The surface that the binder covers is a largely strand-built face of a beta-lactamase-inhibitor-like, PepSY-like domain-containing protein from Bacteroidota. It is a mixed surface, with aromatic side chains lying among charged groups of both signs. The binder is a 67-residue minibinder whose two helices, joined by a glycine-rich loop, both lie against this face. Every structure and every outcome described here is computed by a predictive model, and none is measured; whether any of these designs binds is unknown.

Target sequence: MKKLLIIAAVISTLSAAATNTPEAVTDRVLKAFKETFREARDITWHNYPEYFQANFKQAEVQIRAQFSDDGTLLKTIRYYGEEQLLPNVVARLKKRYAGKEIYGVTETSSNDDVNFVINLRDEDHYYIVTSDVFGNLQQTDKFKRADK

Starting binder sequence: QSEEERKKLKKEMLKEFMKMFEKIFEMMFGGGDDPSPEEEEEIFQIFEMYDEFVEQFRREKEREKQQ

Co-folded model of the target and the binder:
């Protein structure tokens, strides 16, 4: 019930000043959100000291979008699987990490920077690899999965 | 000594986050049942925790690289 009330309050804010969302989300932020993320669903809003954050889904992607109070999109964090990752990055990952499974991608976009954190695994290990849009891979860490 | 213990703790914490993230990704992208609204809220909370943790490691690595 509380989660449903939060969702309803966000929707109501789109049509009026934020009466059910206490002063947390401005009309400028809501307008910027709707113009940027047209097919967003399951939207919830969270107020932080330095930004307003929308949590939502768009297609097969889970998204956190952070806005300033004037409606400027500051940062977007997107969570998805291998199928949504840039093909050039996938190709380099499969070459360098042959036989390992990509099981999760976290994409962070802010200003002109785009960074990917890619989670890979095999039977024995987890791997954390970062990449830019050009596929410049850097392995951050490697962990044993089971105590052997 | 203290620094080595801190690095070991951070690595163990990151390993636990990797396991948790694996479960979340399997739930969301593995073709199973859609999460409930309550589960979705928990998923985003875990995403936020993981992102902060990974971001801290990334910033530490960049600081060391610039040194």
């Amino acid at each position: 019930m509380k989660k449903l009330l939060i969702i309803a309050a966000v929707i109501s804010t789109l049509s009026a000043a934020a009466t059910n969302t206490p002063e947390a989300v401005t009309d400028r932020v809501l307008k910027a959100f709707k113009e940027t993320f047209r097919e967003a669903r399951d939207i919830t809003w969270h107020n932080y000291p330095e930004y307003f954050q929308a949590n939502f889904k768009q297609a097969e992607v889970q998204i956190r979008a952070q806005f300033s109070d004037d409606g400027t999109l500051l940062k977007t964090i997107r969570y998805y699987g291998e199928e949504q990752l840039l093909p050039n990055v996938v190709a380099r990952l499969k070459k360098r990490y042959a036989g390992k499974e990509i099981y999760g991608v976290t994409e962070t976009s802010s200003n002109d920077d785009v960074n990917f954190v890619i989670n890979l695994r095999d039977e024995d290990h987890y791997y954390i690899v970062t990449s830019d849009v050009f596929g410049n891979l850097q392995q951050t860490d490697k962990f044993k999965r089971a105590d052997k | 000594q203290s620094e080595e213990e801190r690095k070991k703790l951070k690595k163990e914490m990151l390993k636990e986050f990797m396991k948790m993230f694996e479960k979340i990704f399997e739930m969301m992208f593995g073709g199973g049942d859609d999460p409930s609204p309550e589960e979705e809220e928990e998923i985003f909370q875990i995403f936020e925790m993981y992102d902060e943790f990974v971001e801290q490691f990334r910033r530490e690595k960049e600081r060391e690289k610039q040194q």

On the target, Tyr79, Tyr80, Tyr103, Tyr126, Ile128 and Phe143 supply most of the greasy and aromatic surface. Arg64, Arg121, Arg145 and Lys57 supply positive charge, and Asp42 and Asp141 negative charge. In the starting model, binder helix 1 sets Leu14, Met18, Phe21, Phe25 and Phe29 against the aromatic surface, while its Glu22 pairs with target Arg121 and Arg145. Helix 2 places Glu48 and Asp51 at target Arg64 and Phe47 at target Tyr79. Each variant below carries its mutations on the parent sequence, meaning the best design so far.

The first variant is F47W, in the middle of helix 2. It is predicted to be tolerated, with no real change, and the parent sequence stands. Phe47 packs against target Tyr79; Trp47 reaches further, touching Gln62, Arg64, Ile77, Arg78, Tyr79 and Thr106. Binder Phe25 meanwhile loses its packing on target Tyr80, which may offset part of the gain.

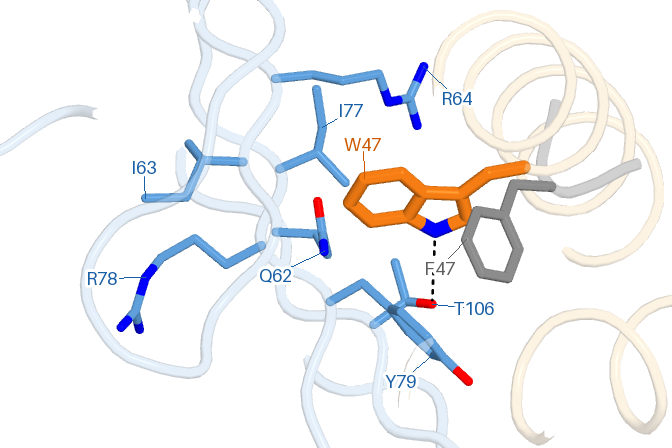
F47W, with the old side chain in gray, the new one in orange and target residues, including Gln62, Arg64 and Tyr79, in blue. Only one of the repeated predictions is pictured each time, with dashes for its possible hydrogen bonds; the text counts only contacts that most of the models share.

E41I, near the start of helix 2, is predicted to be damaging, and the parent sequence is kept. Glu41 sits at the margin of the interface, only just within reach of target His46, and Ile41 makes no lasting contact at all. A plausible reason is that a greasy side chain gains nothing at this polar edge, although so slight a contact explains the loss only in part.

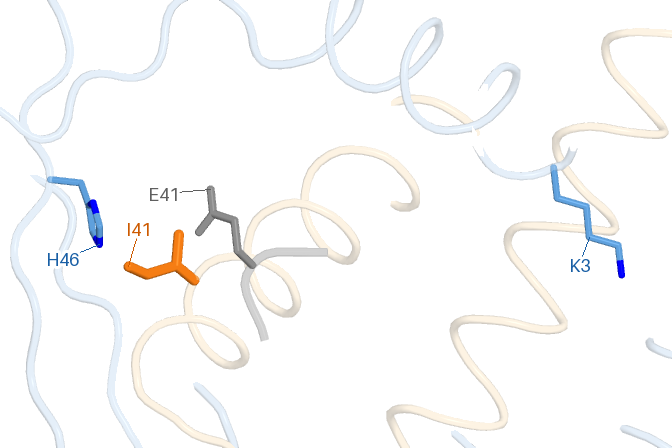
E41I, with target residues Lys3 and His46.

K11R, toward the beginning of helix 1, is predicted to be tolerated at about the parent's level, and it is not carried forward. Lys11 forms a salt bridge with target Asp141 and packs on Phe143. Arg11 keeps both and adds a hydrogen bond to the backbone of target Lys142, while binder Lys61 also gains a salt bridge with Asp141. The likely reason for the even result is that either residue supplies the positive charge that Asp141 can pair with.

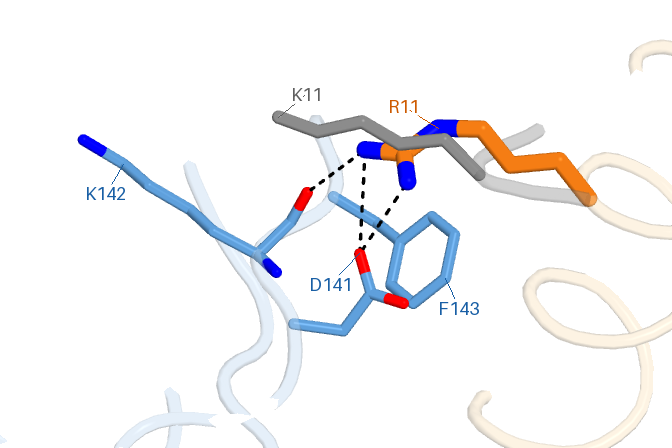
K11R, with target residues Asp141, Lys142 and Phe143.

E22L+E41Q changes one residue in each helix. The pair is predicted to be strongly damaging, and the parent sequence remains. In the parent, Glu22 bridges to target Arg121 and Arg145, hydrogen-bonds to Tyr126 and also packs on Tyr103; Glu41 barely meets His46. The variant has no reliably modelled pose, so its new contacts cannot be read. Leucine cannot pair with two arginines, which probably contributes, but the two mutations are not separated.

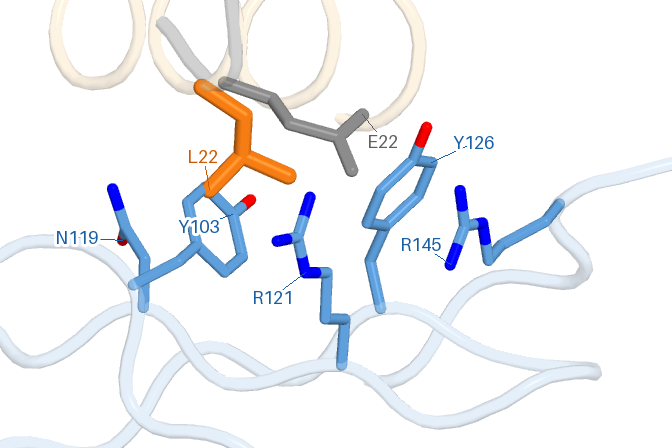
E22L, laid onto the parent's pose, with target residues Tyr103, Asn119, Arg121, Tyr126 and Arg145.

E22S+E41D+F44W+D51I is also predicted to be strongly damaging, and nothing is carried forward. Besides the roles of Glu22 and Glu41 already described, the parent has Phe44 against target Asn55, Gln62 and Arg64, and Asp51 in a salt bridge with Arg64 and a hydrogen bond to Tyr79. Again the model settles on no trustworthy placement. Serine at 22 and isoleucine at 51 both remove a negative charge that faces arginine, a likely handicap, yet no single mutation can be blamed.

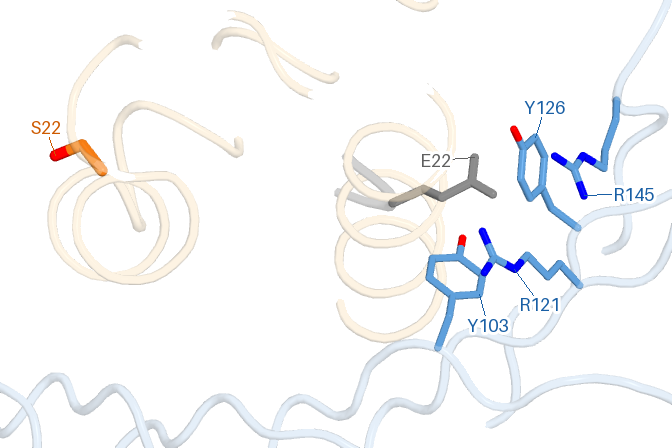
E22S, laid onto the parent's pose, with target residues Tyr103, Arg121, Tyr126 and Arg145.

M18V+F25M+M28R+D34E places three mutations in helix 1 and one in the loop. The set is predicted to be advantageous, and all four enter the parent sequence. Val18 keeps the packing of Met18 on target Tyr126 and Ile128 but gives up Asn119. Met25 holds the same neighbors as Phe25: Tyr80, Tyr103 and Gly104. Arg28 still packs on Gln62 and now hydrogen-bonds to it, despite lying near the like charge of Lys57. Glu34, where Asp34 had no steady partner, forms a salt bridge with target Arg41, though Asp42 is close by. The new polar contacts at 28 and 34 may help, but the gain belongs to the set.

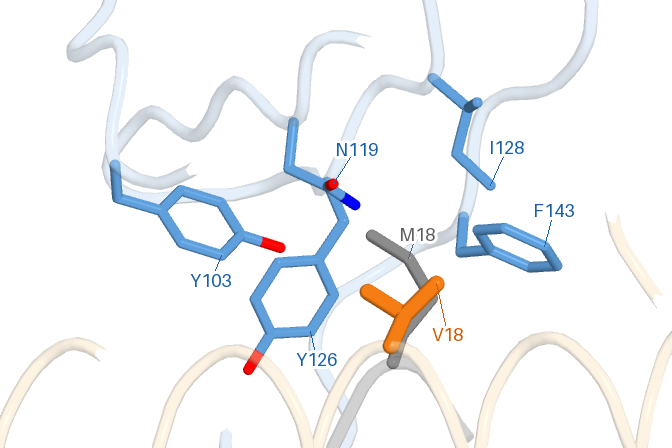
M18V, with the old binder laid onto the new pose and target residues Tyr103, Asn119, Tyr126, Ile128 and Phe143.

K15F, in helix 1, is predicted to be advantageous, and Phe15 joins the parent sequence. Lys15 packs on target Phe143 and hydrogen-bonds to the backbone of Lys144. Phe15 gives up that hydrogen bond, stays on Phe143 and adds Tyr126. Because the mutation is made alone, the predicted gain is its own; an aromatic ring probably suits the space beside two target aromatics better than a charged chain does.

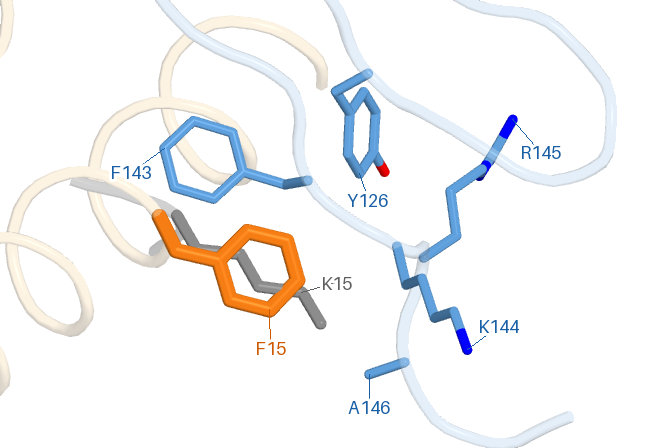
K15F, with target residues including Tyr126, Phe143 and Lys144.

F21H, midway along helix 1, is predicted to be damaging, so Phe21 stays in the parent sequence. Phe21 packs on target Gly104 and Asn119, whereas His21 makes only marginal contact with Thr106 and Asn119. Packing also disappears in helix 2, where binder Phe47 loses Gln62, Met49 loses Val10 and Tyr50 loses Asn119. The smaller, more polar ring probably fills this spot less well.

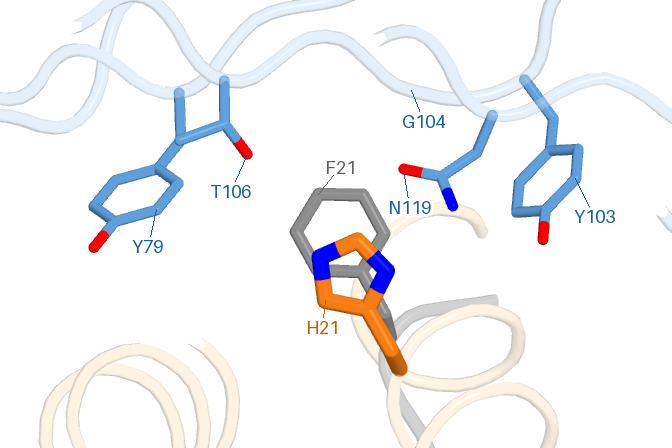
F21H, with target residues Tyr79, Tyr103, Gly104, Thr106 and Asn119.

L14F+R28E+E41A+D51N spans both helices. It is predicted to be strongly damaging, and the parent sequence is unchanged. There, binder Leu14 packs on target Ile128 and Phe143, Arg28 hydrogen-bonds to Gln62 and to the backbone of Glu60, Glu41 hydrogen-bonds to His46, and Asp51 pairs with Arg64. No dependable pose emerges for the variant. Asparagine at 51 lacks the charge to pair with Arg64, which may matter, but the four effects cannot be told apart.

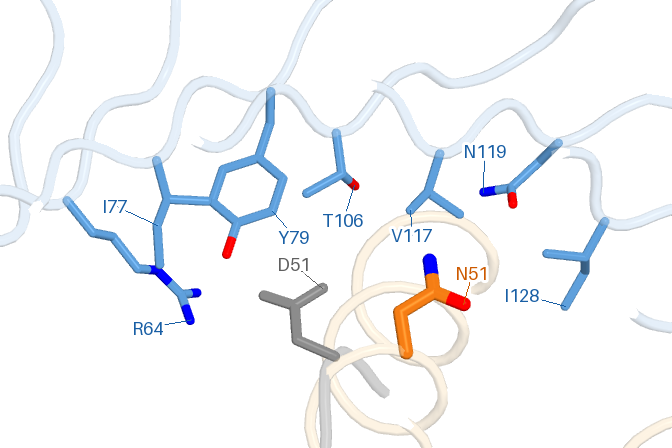
D51N, with target residues including Arg64, Tyr79, Val117 and Asn119.

F47W+F57Y, both in helix 2, is predicted to be advantageous, and both mutations pass into the parent sequence. Trp47 touches the same target residues as Phe47, Gln62 and Tyr79. Phe57 scarcely meets Asp141, whereas Tyr57 packs on Thr140 and Asp141 and hydrogen-bonds to Asp141. Around them, binder Lys11 and Lys61 gain contacts at the same end of the target, while Met25, Phe44 and Val54 each lose one. The hydroxyl of Tyr57 is a likely contributor, since it offers a polar partner to Asp141, but the pair is tested only together.

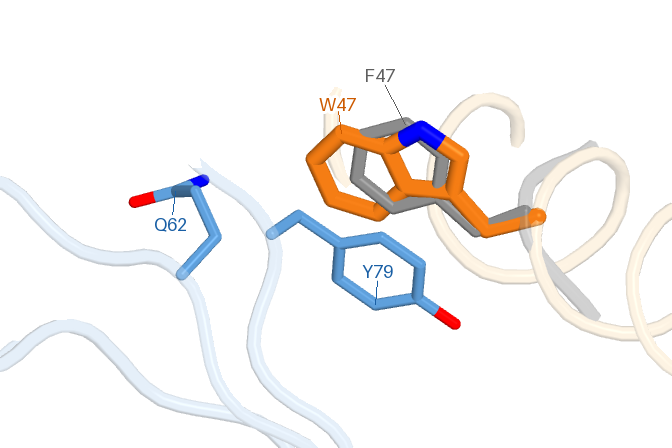
F47W, with target residues Gln62 and Tyr79.

D51E+E52Y alters two neighboring residues in helix 2. The variant is predicted to be strongly damaging, and the parent sequence holds. Asp51 there has its salt bridge with target Arg64 and its hydrogen bond to Tyr79, while Glu52 only grazes the target's own Leu14. In the variant neither position keeps a steady contact, and the binder adopts a different pose. Glu51 retains the charge but is longer, so size may matter here; the share due to Tyr52 is unknown.

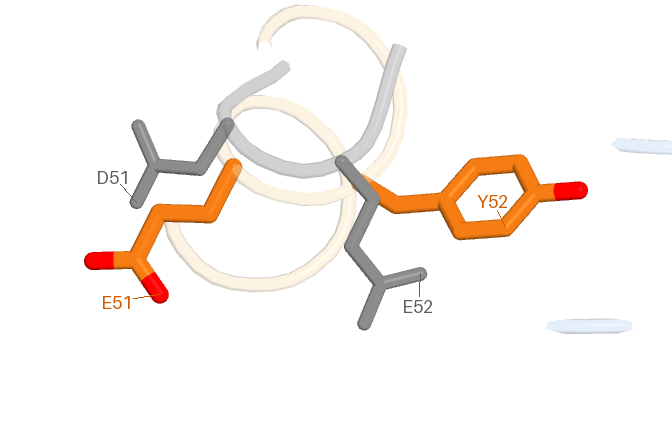
D51E and E52Y, with the old binder laid onto the new pose; no target residue is close enough to be drawn.

E40K+W47F, in helix 2, is predicted to be strongly damaging, and neither mutation is kept. Glu40 forms a salt bridge with target Lys57; Lys40 switches partner to Asp42. Phe47 keeps Tyr79 but loses Gln62. Elsewhere, binder Phe29 loses Tyr79 and Lys11 loses part of its contact with the target, while Met25 gains Tyr80 and Tyr103. Reversing the charge beside Lys57 is a plausible drawback, but the fault cannot be divided between the two mutations.

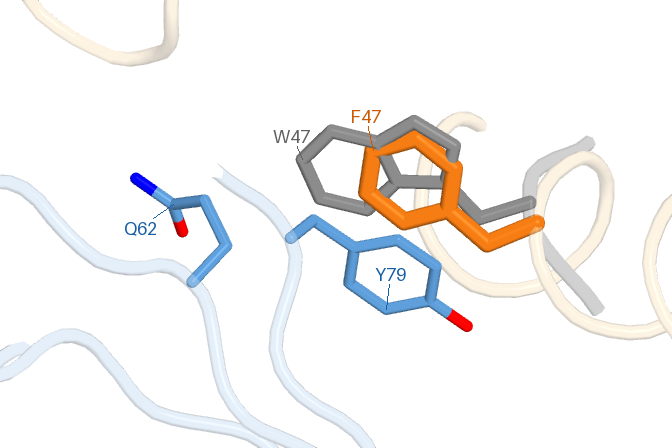
W47F, with target residues Gln62 and Tyr79.

K11R+F53V combines a helix 1 mutation with one in helix 2, and it is predicted to be tolerated, level with the parent sequence, which stays as it is. Arg11 reproduces every contact of Lys11: packing on target Asp141 and Phe143, the salt bridge with Asp141 and the hydrogen bond to the backbone of Lys142. Position 53 touches nothing on the target with either side chain. The preserved charge at 11 and the absence of contact at 53 fit the neutral result.

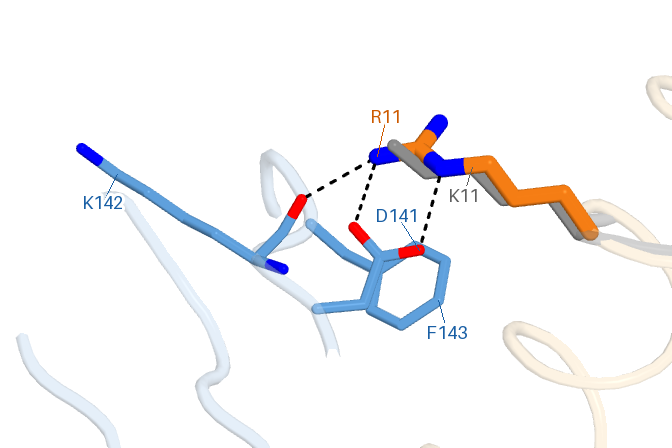
K11R, with target residues Asp141, Lys142 and Phe143.

L14Y+F17L, in helix 1, is predicted to be strongly damaging, and the parent sequence is retained. Leu14 packs on target Ile128 and Phe143, while Tyr14 reaches only Phe143. Position 17 has no steady target contact before or after. The whole pose differs, too. A bulkier, more polar residue at 14 may fit poorly, but a contribution from Leu17 cannot be excluded.

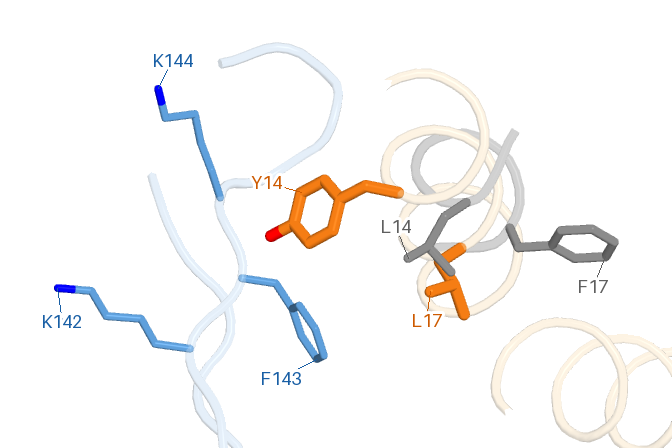
L14Y and F17L, with the old binder laid onto the new pose and target residues Lys142, Phe143 and Lys144.

W47F+Q56E, in helix 2, is predicted to be strongly damaging, and it is set aside. Phe47 retains the packing of Trp47 on target Gln62 and Tyr79, and position 56 has no steady contact in either form. Binder Lys11 loses some contact and Phe29 loses Tyr79, yet Met25, Glu41 and Phe44 gain contacts. These changes do not account for so large a drop.

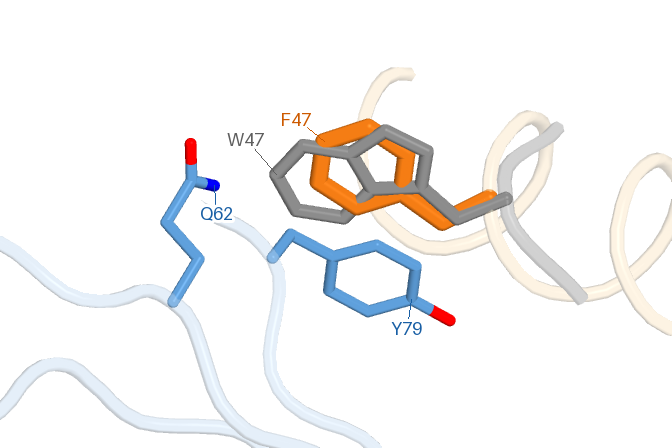
W47F, with target residues Gln62 and Tyr79.

K11R, now alone on the current parent sequence, is predicted to be tolerated without meaningful change, and Lys11 stays. Arg11 matches lysine contact for contact at target Asp141, Lys142 and Phe143. Small gains appear elsewhere, from binder Met25 to Tyr103 and from Glu41 to His46. As before, the shared positive charge is the likely reason that the two are interchangeable.

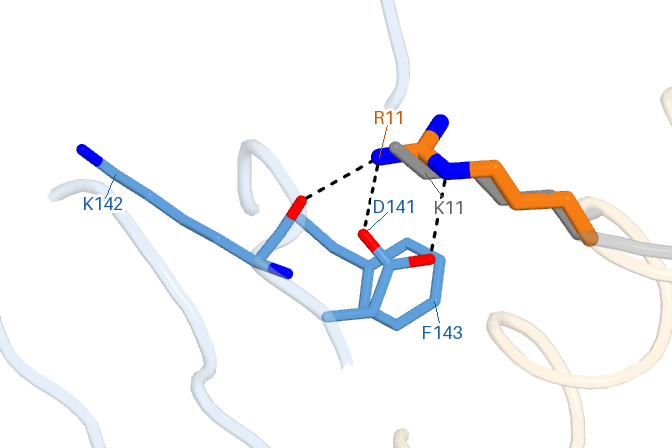
K11R, with target residues Asp141, Lys142 and Phe143.

E22M+F29L+E34Y+E48R touches both helices and the loop. It is predicted to be strongly damaging, and the parent sequence is not altered. In that parent, Glu22 pairs with target Arg121 and Arg145, Phe29 packs on Tyr79 and Tyr80, Glu34 now bridges to Lys57, and Glu48 pairs with Arg64 while hydrogen-bonding to Tyr48 and Gln53. The variant's pose is too uncertain to interpret. Three of the mutations remove negative charge facing basic target residues, a probable weakness, though their separate effects remain unknown.

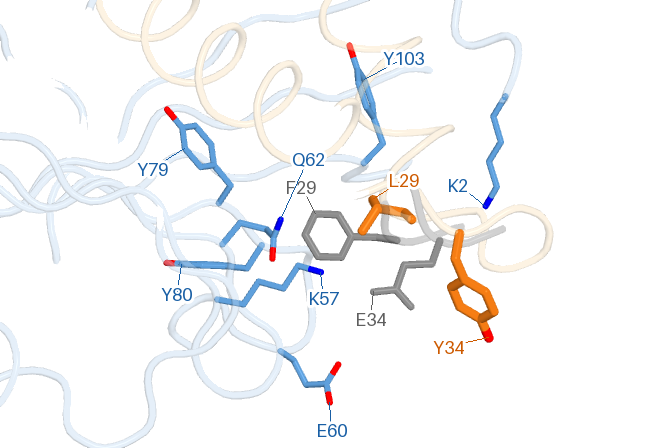
E34Y and F29L, laid onto the parent's pose, with target residues including Lys57, Gln62, Tyr79, Tyr80 and Tyr103.

M49A, in helix 2, is predicted to be tolerated, and the parent sequence keeps its methionine. Met49 packs on the target's Leu14, whereas Ala49 has no steady contact. The side chain is much shorter, yet the prediction hardly moves, which suggests that this one greasy contact contributes little.

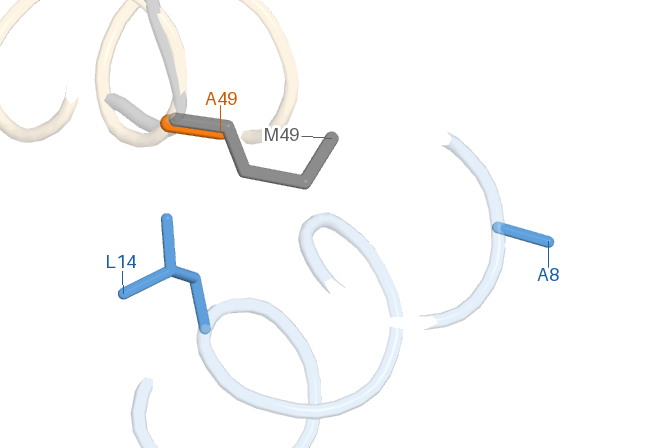
M49A, with target residues Ala8 and Leu14.

F15Q+E34Q, in helix 1 and the loop, is predicted to be strongly damaging, and the parent sequence stands. Phe15 packs on target Tyr126 and Phe143, and Glu34 bridges to Lys57; neither glutamine makes a steady contact. The pose shifts, and binder Lys11, Lys19 and Lys61 each lose a contact. Losing an aromatic ring and a negative charge together is a reasonable explanation, but their shares are not resolved.

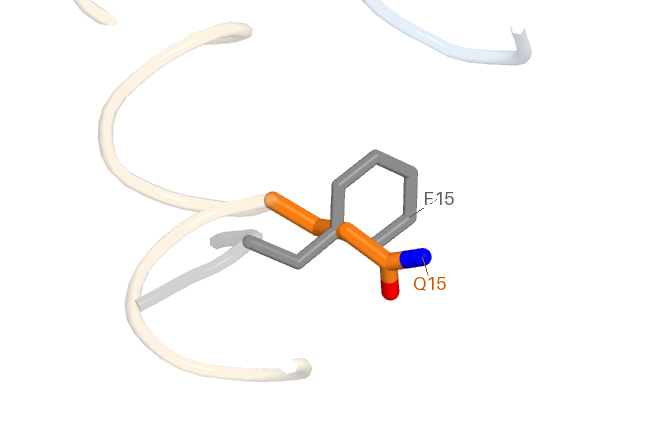
F15Q, with the old binder laid onto the new pose; no target residue is close enough to be drawn.

The best design overall is therefore the parent sequence that emerges from F47W+F57Y. It carries K15F, M18V, F25M, M28R, D34E, F47W and F57Y relative to the start, and it is predicted to be far better than the starting binder, with a confidently modelled interface.

Final binder sequence: QSEEERKKLKKEMLFEFVKMFEKIMEMRFGGGDEPSPEEEEEIFQIWEMYDEFVEQYRREKEREKQQ

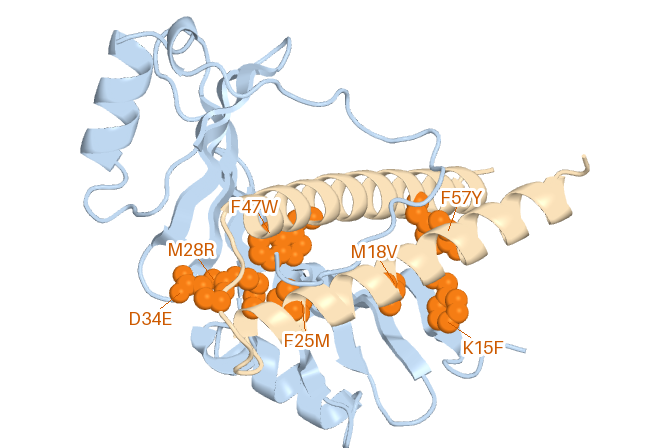
The whole final complex, with the target in pale blue, the binder in pale orange and the side chains that differ from the start as orange spheres.

Taken together, the predictions favor a binder that matches this target's aromatic surface with greasy side chains and its charges with opposite ones. In helix 1, the clearest single-mutation evidence favors phenylalanine at 15, beside target Tyr126 and Phe143, and phenylalanine rather than histidine at 21. Leucine at 14 is the safe choice, since both aromatic replacements fall in damaging combinations. Position 11 needs a positive charge for Asp141, and lysine and arginine serve equally well. Position 18 accepts methionine or valine, and position 25 phenylalanine or methionine, within designs that are predicted to hold together.

Acidic residues are favored where the target is basic: Glu22 at Arg121 and Arg145, Glu48 and Asp51 at Arg64, and Glu34 and Glu40 at Lys57. Replacements at these positions appear only in damaging combinations, so the advice is sound as caution but unproven for each residue. Even glutamate at 51 is in one of them, so charge alone may not be enough there. At the edge near His46, glutamate is preferred to isoleucine at 41.

In helix 2, tyrosine at 57 looks useful beside Thr140 and Asp141, though it is tested only together with Trp47. Tryptophan at 47 is neutral by itself in the starting design, yet both later returns to phenylalanine come in strongly damaging pairs, so its value may depend on its surroundings. Position 49 tolerates alanine. The main things to avoid are removing or reversing the acidic charges that face arginine and lysine, and putting polar side chains where the binder meets the target's aromatic surface.